Biochemist: The target is a DUF370 domain-containing protein from Clostridia.

Target sequence: MYLHVGTGKIVRKKEIIGIFDLDKTTISPITKNFLSQSEKNGKVCSVNNDIPRSFVLTENGMIYISQISSQAITARAEKR

Starting binder: HSSKKFRQFNLPPEDGKGRINVYINVEAFSSKSASGAAEDLMKLFRELAKEGPENKKVLEEMIKVIKEAMKKQ

Predicted complex (target, then binder):
């Protein structure tokens, strides 16, 4: 079963490790550095140019930055 | 019937407004293909736990949950 994480991007639900809030007013500099290092390693996929609200980590280390909230993505992932 | 795929953790933000939601797919960590990402995530959580005491307990719990799930590989 696949999950849309934004415009035209899909991931397999079973490969999702975690879904995280990405609210820039509350995000730790440690988390910002983690995302920056992942991007330098070619492991970040920005779903589109909209304001980021969440990131989805998959088992191969890819990170999908999405405009969809972590709550909304998780609700979609909990659907059958 | 209410078999949830994700376990939710809530982290208070530094500014005290709202919550930072983290949703962890515990079953995904039993796969060997997830081991690298799991270790990266636990390292992140350990670093965040050092940042301040407010989140330390929740972050250590998340690390424990991940470690336990990895043992089932």
């Amino acid at each position: 079963m696949y999950l849309h994480v934004g415009t035209g991007k899909i991931v397999r639900k079973k490969e999702i490790i975690g879904i995280f809030d990405l609210d820039k007013t509350t995000i730790s500099p440690i988390t910002k550095n983690f995302l920056s290092q992942s991007e330098k390693n070619g492991k970040v996929c920005s779903v589109n140019n909209d304001i980021p609200r969440s990131f989805v980590l998959t088992e191969n280390g890819m990170i999908y930055i999405s405009q969809i909230s972590s709550q909304a993505i998780t609700a979609r992932a909990e659907k059958r | 019937h209410s078999s949830k795929k994700f376990r939710q953790f809530n982290l208070p933000p530094e500014d005290g407004k709202g919550r930072i939601n983290v949703y962890i797919n515990v079953e995904a960590f039993s796969s060997k293909s997830a081991s690298g990402a799991a270790e990266d995530l636990m390292k992140l959580f350990r670093e965040l736990a050092k940042e301040g005491p407010e989140n330390k307990k929740v972050l250590e719990e998340m690390i424990k949950v991940i470690k336990e799930a990895m043992k089932k590989q």

Structural biologist: Every structure here is modeled, so each effect on binding is a prediction, not a measurement.

Biochemist: The first mutant is I24L, in the binder's second strand, where isoleucine rests against target F20. How does it fare?

Structural biologist: It outperforms the start in silico by a wide margin and becomes the reference. L24 only grazes target I17, G18 and F20, while binder F6 adds contact with target E78, and binder N21 with target D21. Leucine may let the strand settle better, but the contacts don't explain so large a gain.

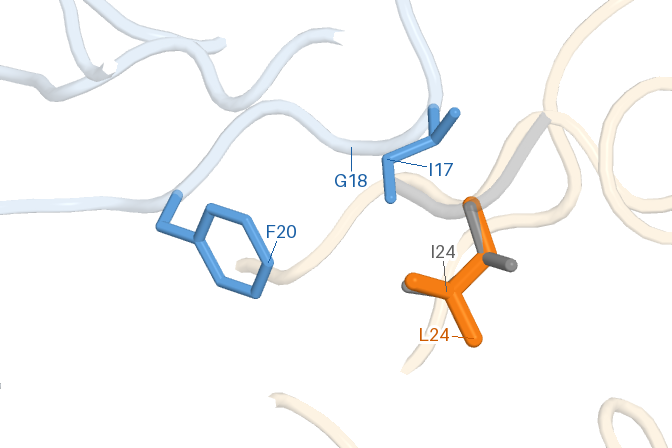
I24L beside target I17, G18 and F20, with the old side chain gray, the new one orange and target residues blue. Here and below, any dashes link polar atoms that lie close in one sampled model; the text counts only contacts that most of the models share.

Biochemist: What about K64R, in the third helix, where lysine has no lasting target contact?

Structural biologist: It is predicted to be tolerated, with no real gain, so the reference stands. Arginine keeps the charge and likewise stays off the target.

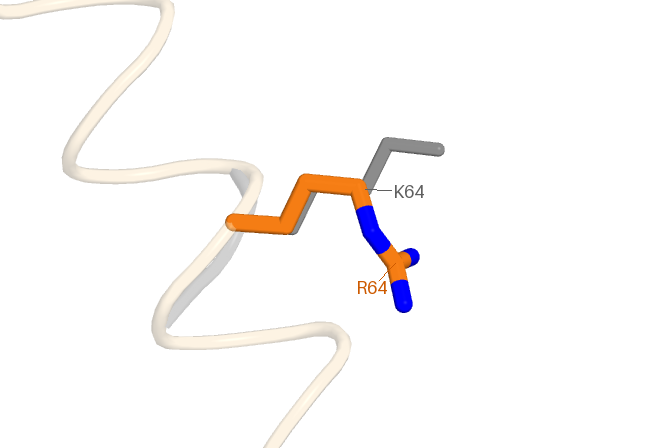
K64R, with no target residue near enough to draw.

Biochemist: Next come N21K, Y23Q, L24M and S33L together. Binder N21 and Y23 pair backbones with target D21 and I19, and the tyrosine also lies against target S70, Q71 and T74. Binder L24 brushes target F20, and binder S33 hydrogen-bonds to target E59.

Structural biologist: This mutant is far less likely to bind, by the model, and is dropped. It has no reliable placement. Losing the tyrosine ring could matter, but no swap can be singled out.

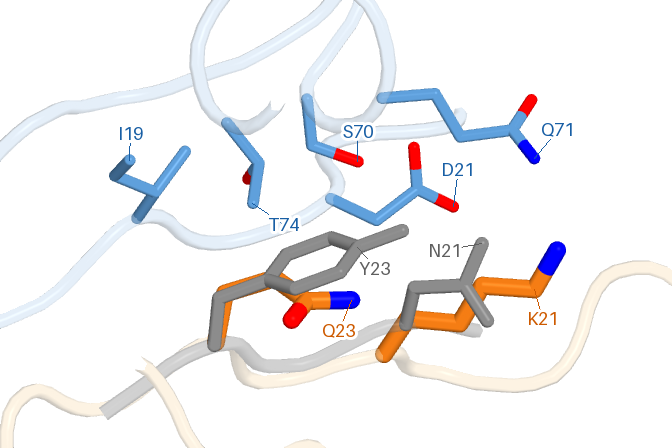
Y23Q and N21K with target I19, D21, S70, Q71 and T74.

Biochemist: And S33K alone, replacing that second-helix partner of target E59?

Structural biologist: The prediction is essentially unchanged, and so is the reference. Lysine leans against target E59 without the hydrogen bond, suggesting that bond is dispensable.

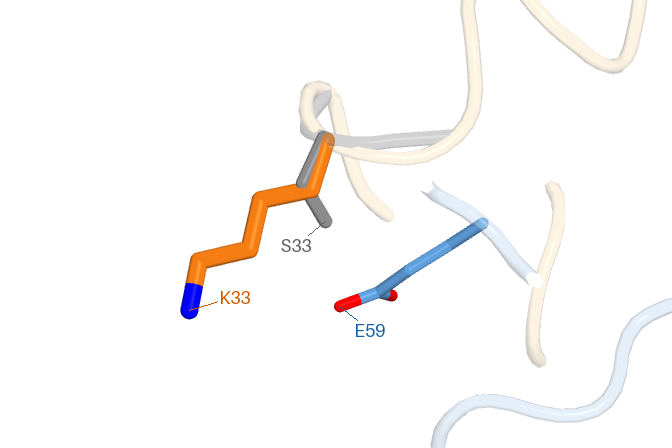
S33K beside target E59.

Biochemist: Now K5R, N21L, Y23H and N25Y. Binder K5, in a loop, has a backbone hydrogen bond to target E78. The other three pair with the target's strand, and N25 also bonds to the backbone of target I16.

Structural biologist: That combination underperforms in silico and is set aside. Strand pairing survives, and binder H23 hydrogen-bonds to target T74, but it loses the tyrosine's packing against target I19 and Q71. Binder Y25 lacks the bond to target I16. Either loss might contribute.

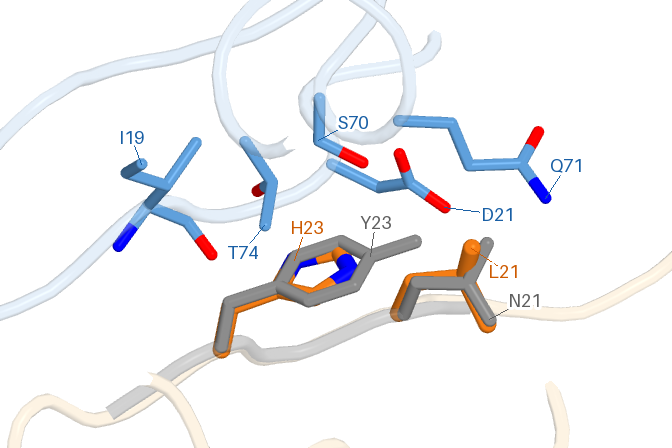
Y23H and N21L with target I19, D21, S70, Q71 and T74.

Biochemist: What does N25R do alone, where asparagine meets target I16 and I17?

Structural biologist: It comes out about level in silico, so the reference stays. Arginine preserves those interactions and reaches the backbone of target K14, apparently without net benefit.

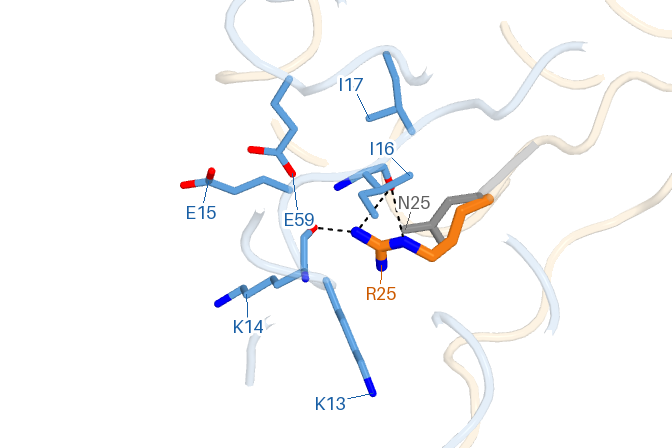
N25R with target K13 through I17 and E59.

Biochemist: Consider K5R, F6V, I20N and A34E. Beside binder K5, first-strand F6 nestles among target I16, I19, T74, A77 and E78. Binder I20 skims target D21, and binder A34 skims target I17 and E59.

Structural biologist: The set is predicted to be severely damaging and is discarded. Binder V6 touches only target E78, while binder R5 and E34 hold no stable contact. Binder N20 finds target K24 and T25, but pairing with target D21 disappears. Valine may be too small for the ring's site, though the swap isn't isolated.

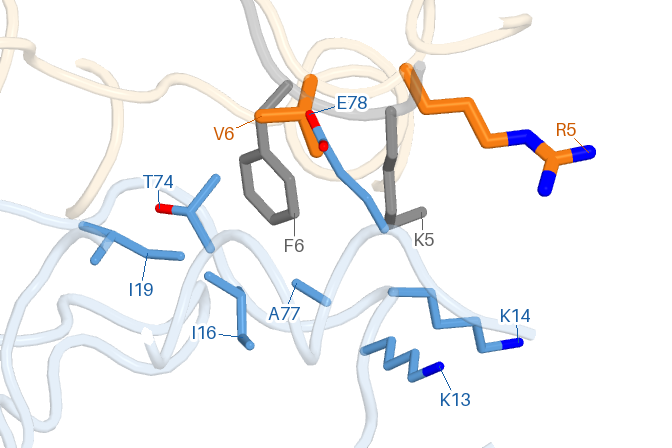
F6V and K5R with target I16, I19, T74, A77 and E78.

Biochemist: Then F6Y, N21V, N25R and E51L? The first three change that ring and the partners of target D21 and I17. Binder E51, in the second helix, hydrogen-bonds to target S28 and touches target I30.

Structural biologist: This one is more likely to bind, by the model, and all four swaps enter the new reference. Binder Y6 keeps the ring's contacts, V21 keeps its pairing, and R25 reaches target K14. Binder L51 retains only target I30, while binder E14 now engages target S28 and binder I20 meets target I27. Valine suits strands, and leucine suits a hydrophobic neighbor, but the credit can't be divided.

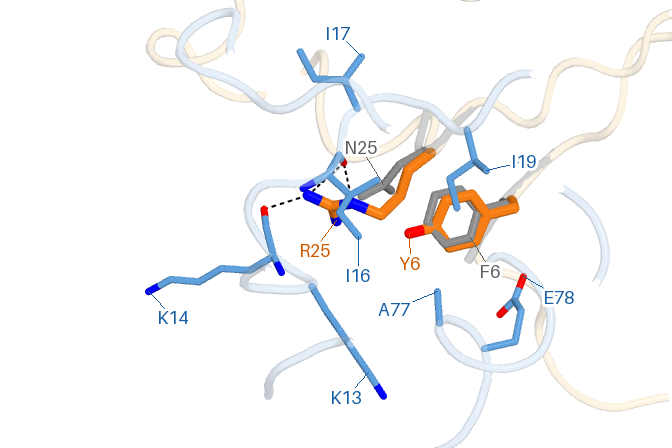
F6Y and N25R with target K14, I16, I17, I19, A77 and E78.

Biochemist: How about R19K, Y23P, A34D and L41M? Binder R19 and A34 make glancing contacts, Y23 pairs with target I19, and second-helix L41 sits against target F20 and L57.

Structural biologist: The mutant underperforms badly in silico and isn't kept. No dependable pose emerges. Proline lacks both the ring of tyrosine and the amide hydrogen used in strand pairing, making it a plausible but unproven culprit.

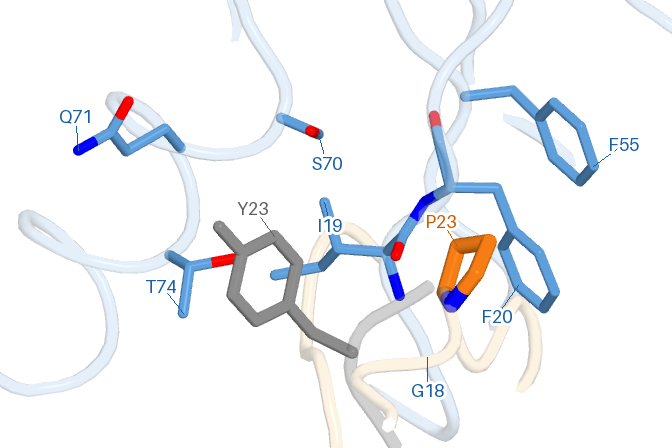
Y23P laid onto the reference pose, with target I19, S70, Q71 and T74.

Biochemist: Take Y6F, R7L, E14P and V21P. Binder Y6 occupies the ring's site, R7 has no regular partner, loop residue E14 hydrogen-bonds to target S28, and V21 pairs with target D21.

Structural biologist: Together they are predicted to be damaging, so the reference holds. Binder F6 matches tyrosine's contacts, and L7 stays unengaged. Binder P14 lets go of target S28, and P21 loses its hydrogen bonds to target D21, so the prolines are the likelier causes.

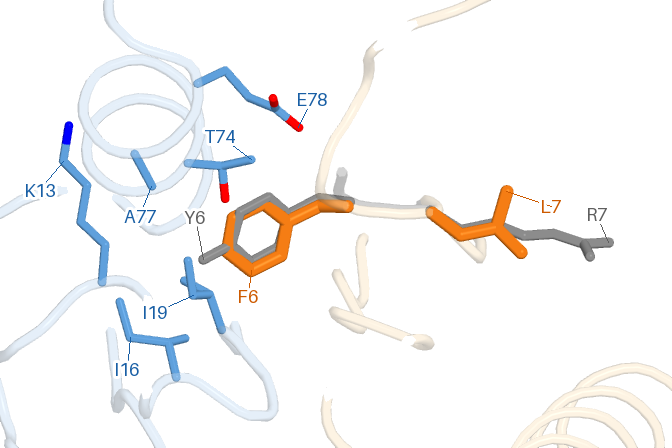
Y6F and R7L with target I16, I19, T74, A77 and E78.

Biochemist: And Y6E alone, replacing the ring beside target I16, I19 and A77?

Structural biologist: By the model, binding becomes much less likely, and tyrosine stays. Glutamate makes no persistent contact, and binder K5 loses its bond to target E78. A charged group probably suits this largely nonpolar site poorly, especially near another glutamate.

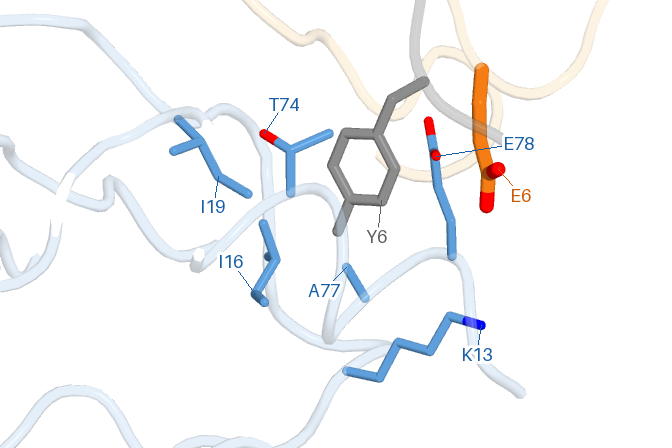
Y6E with target K13, I16, I19, T74, A77 and E78.

Biochemist: What of V22W, L24M, A28Y and L48V? Binder V22 and, lightly, L24 touch target F20. First-helix A28 meets target I17, and second-helix L48 meets target I30.

Structural biologist: They underperform heavily in silico and are left behind. The binder can't be placed with confidence. Two large aromatics replacing small residues might crowd the interface, but that is conjecture.

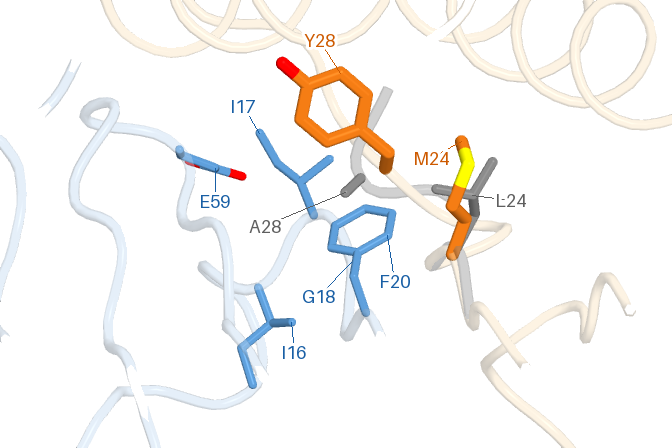
A28Y and L24M with target I16, I17, G18, F20 and E59.

Biochemist: What happens with just E14P, at the loop's link to target S28?

Structural biologist: It is predicted to be damaging, so glutamate remains. Proline makes no sustained contact, and binder I20 loses target I27. The missing hydrogen bond or a stiffer loop could be responsible, and may also account for some of the earlier combination's decline.

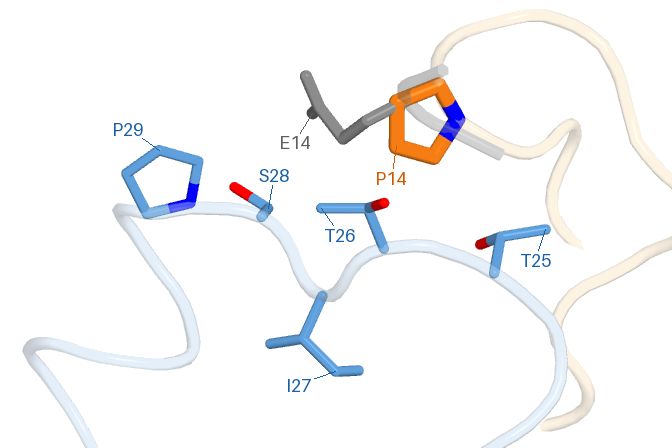
E14P with target T25 through P29.

Biochemist: And R25K, where arginine bonds to the backbone of target K14 and I16?

Structural biologist: The model finds it about equally likely to bind, and the reference keeps arginine. Lysine bonds to the backbone of target K13 instead and still pairs with target I17. That pairing probably matters more than the side chain's particular partner.

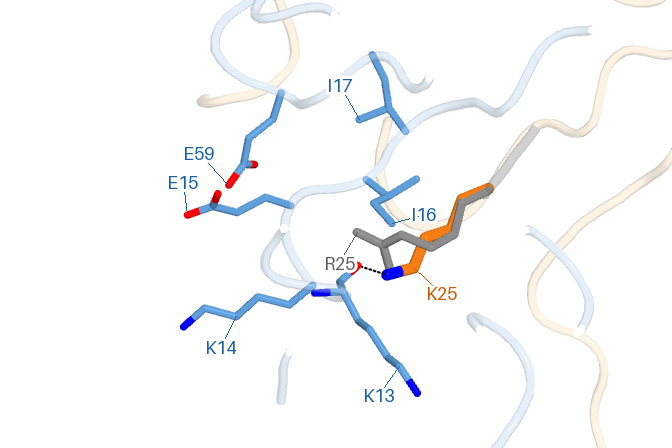
R25K with target K13 through I17 and E59.

Biochemist: How does F45R fare, where the second helix sets a ring against target F20?

Structural biologist: It is predicted to be highly damaging and isn't adopted. Arginine finds no stable partner, and the pose shifts. Binder M62 now meets target F20, and binder R25 forms a salt bridge with target E59, but contacts with target I27 and D21 are lost or reduced. A charge likely disrupts the hydrophobic cluster around target F20.

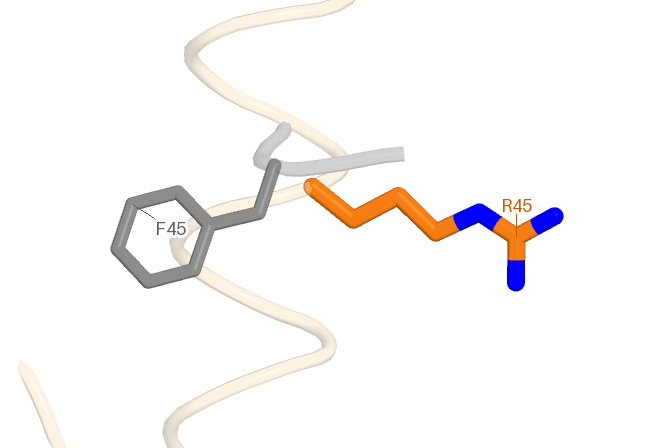
F45R with the old binder laid onto the new pose and no target residue near enough to draw.

Biochemist: Then I20K, L24F, L41D and E47R? Binder I20 touches target I27, L24 grazes target F20, L41 contacts target F20 and L57, and E47 lies against target I30.

Structural biologist: This mutant falls far below the reference in silico, with no trustworthy pose. Charges replacing hydrophobic contacts, particularly aspartate beside target F20, are a reasonable suspicion, but the swaps can't be separated.

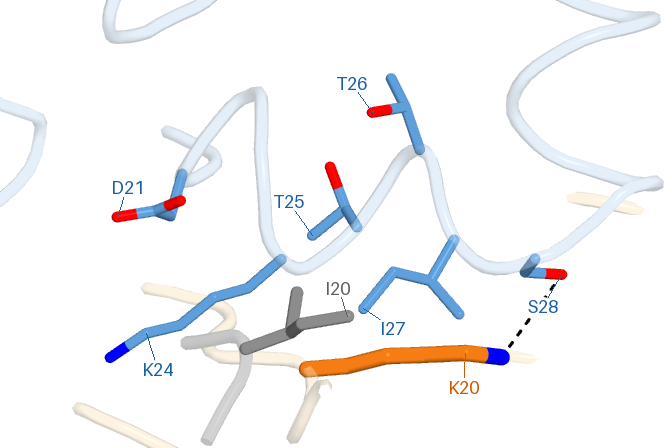
I20K with target D21 and K24 through S28.

Biochemist: Which design is best overall?

Structural biologist: The one carrying F6Y, N21V, I24L, N25R and E51L. It far outperforms the start in silico, with a confidently predicted interface.

Final binder: HSSKKYRQFNLPPEDGKGRIVVYLRVEAFSSKSASGAAEDLMKLFRELAKLGPENKKVLEEMIKVIKEAMKKQ

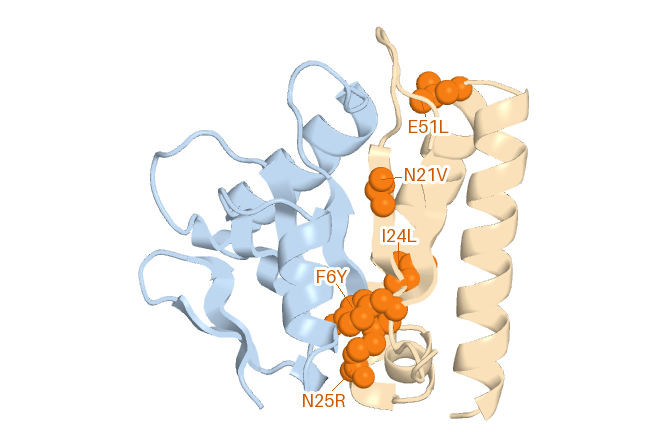
The final complex, with the target pale blue, the binder pale orange and side chains that differ from the start as orange spheres.

Biochemist: So what does this target want from a binder?

Structural biologist: The predictions favor a strand whose positions 21, 23 and 25 pair with target D21, I19 and I17. Leucine is preferred to isoleucine at binder 24, the best design retains tyrosine at 23, and 25 accepts asparagine, arginine or lysine. They favor an aromatic ring at binder 6, against target I16, I19 and A77, and glutamate over proline at binder 14, beside target S28. Hydrophobic binder V22, L41 and F45 cover target F20, while binder L44, L48 and L51 cover target I30, though of these only F45 is changed alone. Binder 33 and 64 show some latitude. The predictions argue against charge at binder 6 or 45 and, less conclusively, against a small side chain at 6 or proline in the pairing strand.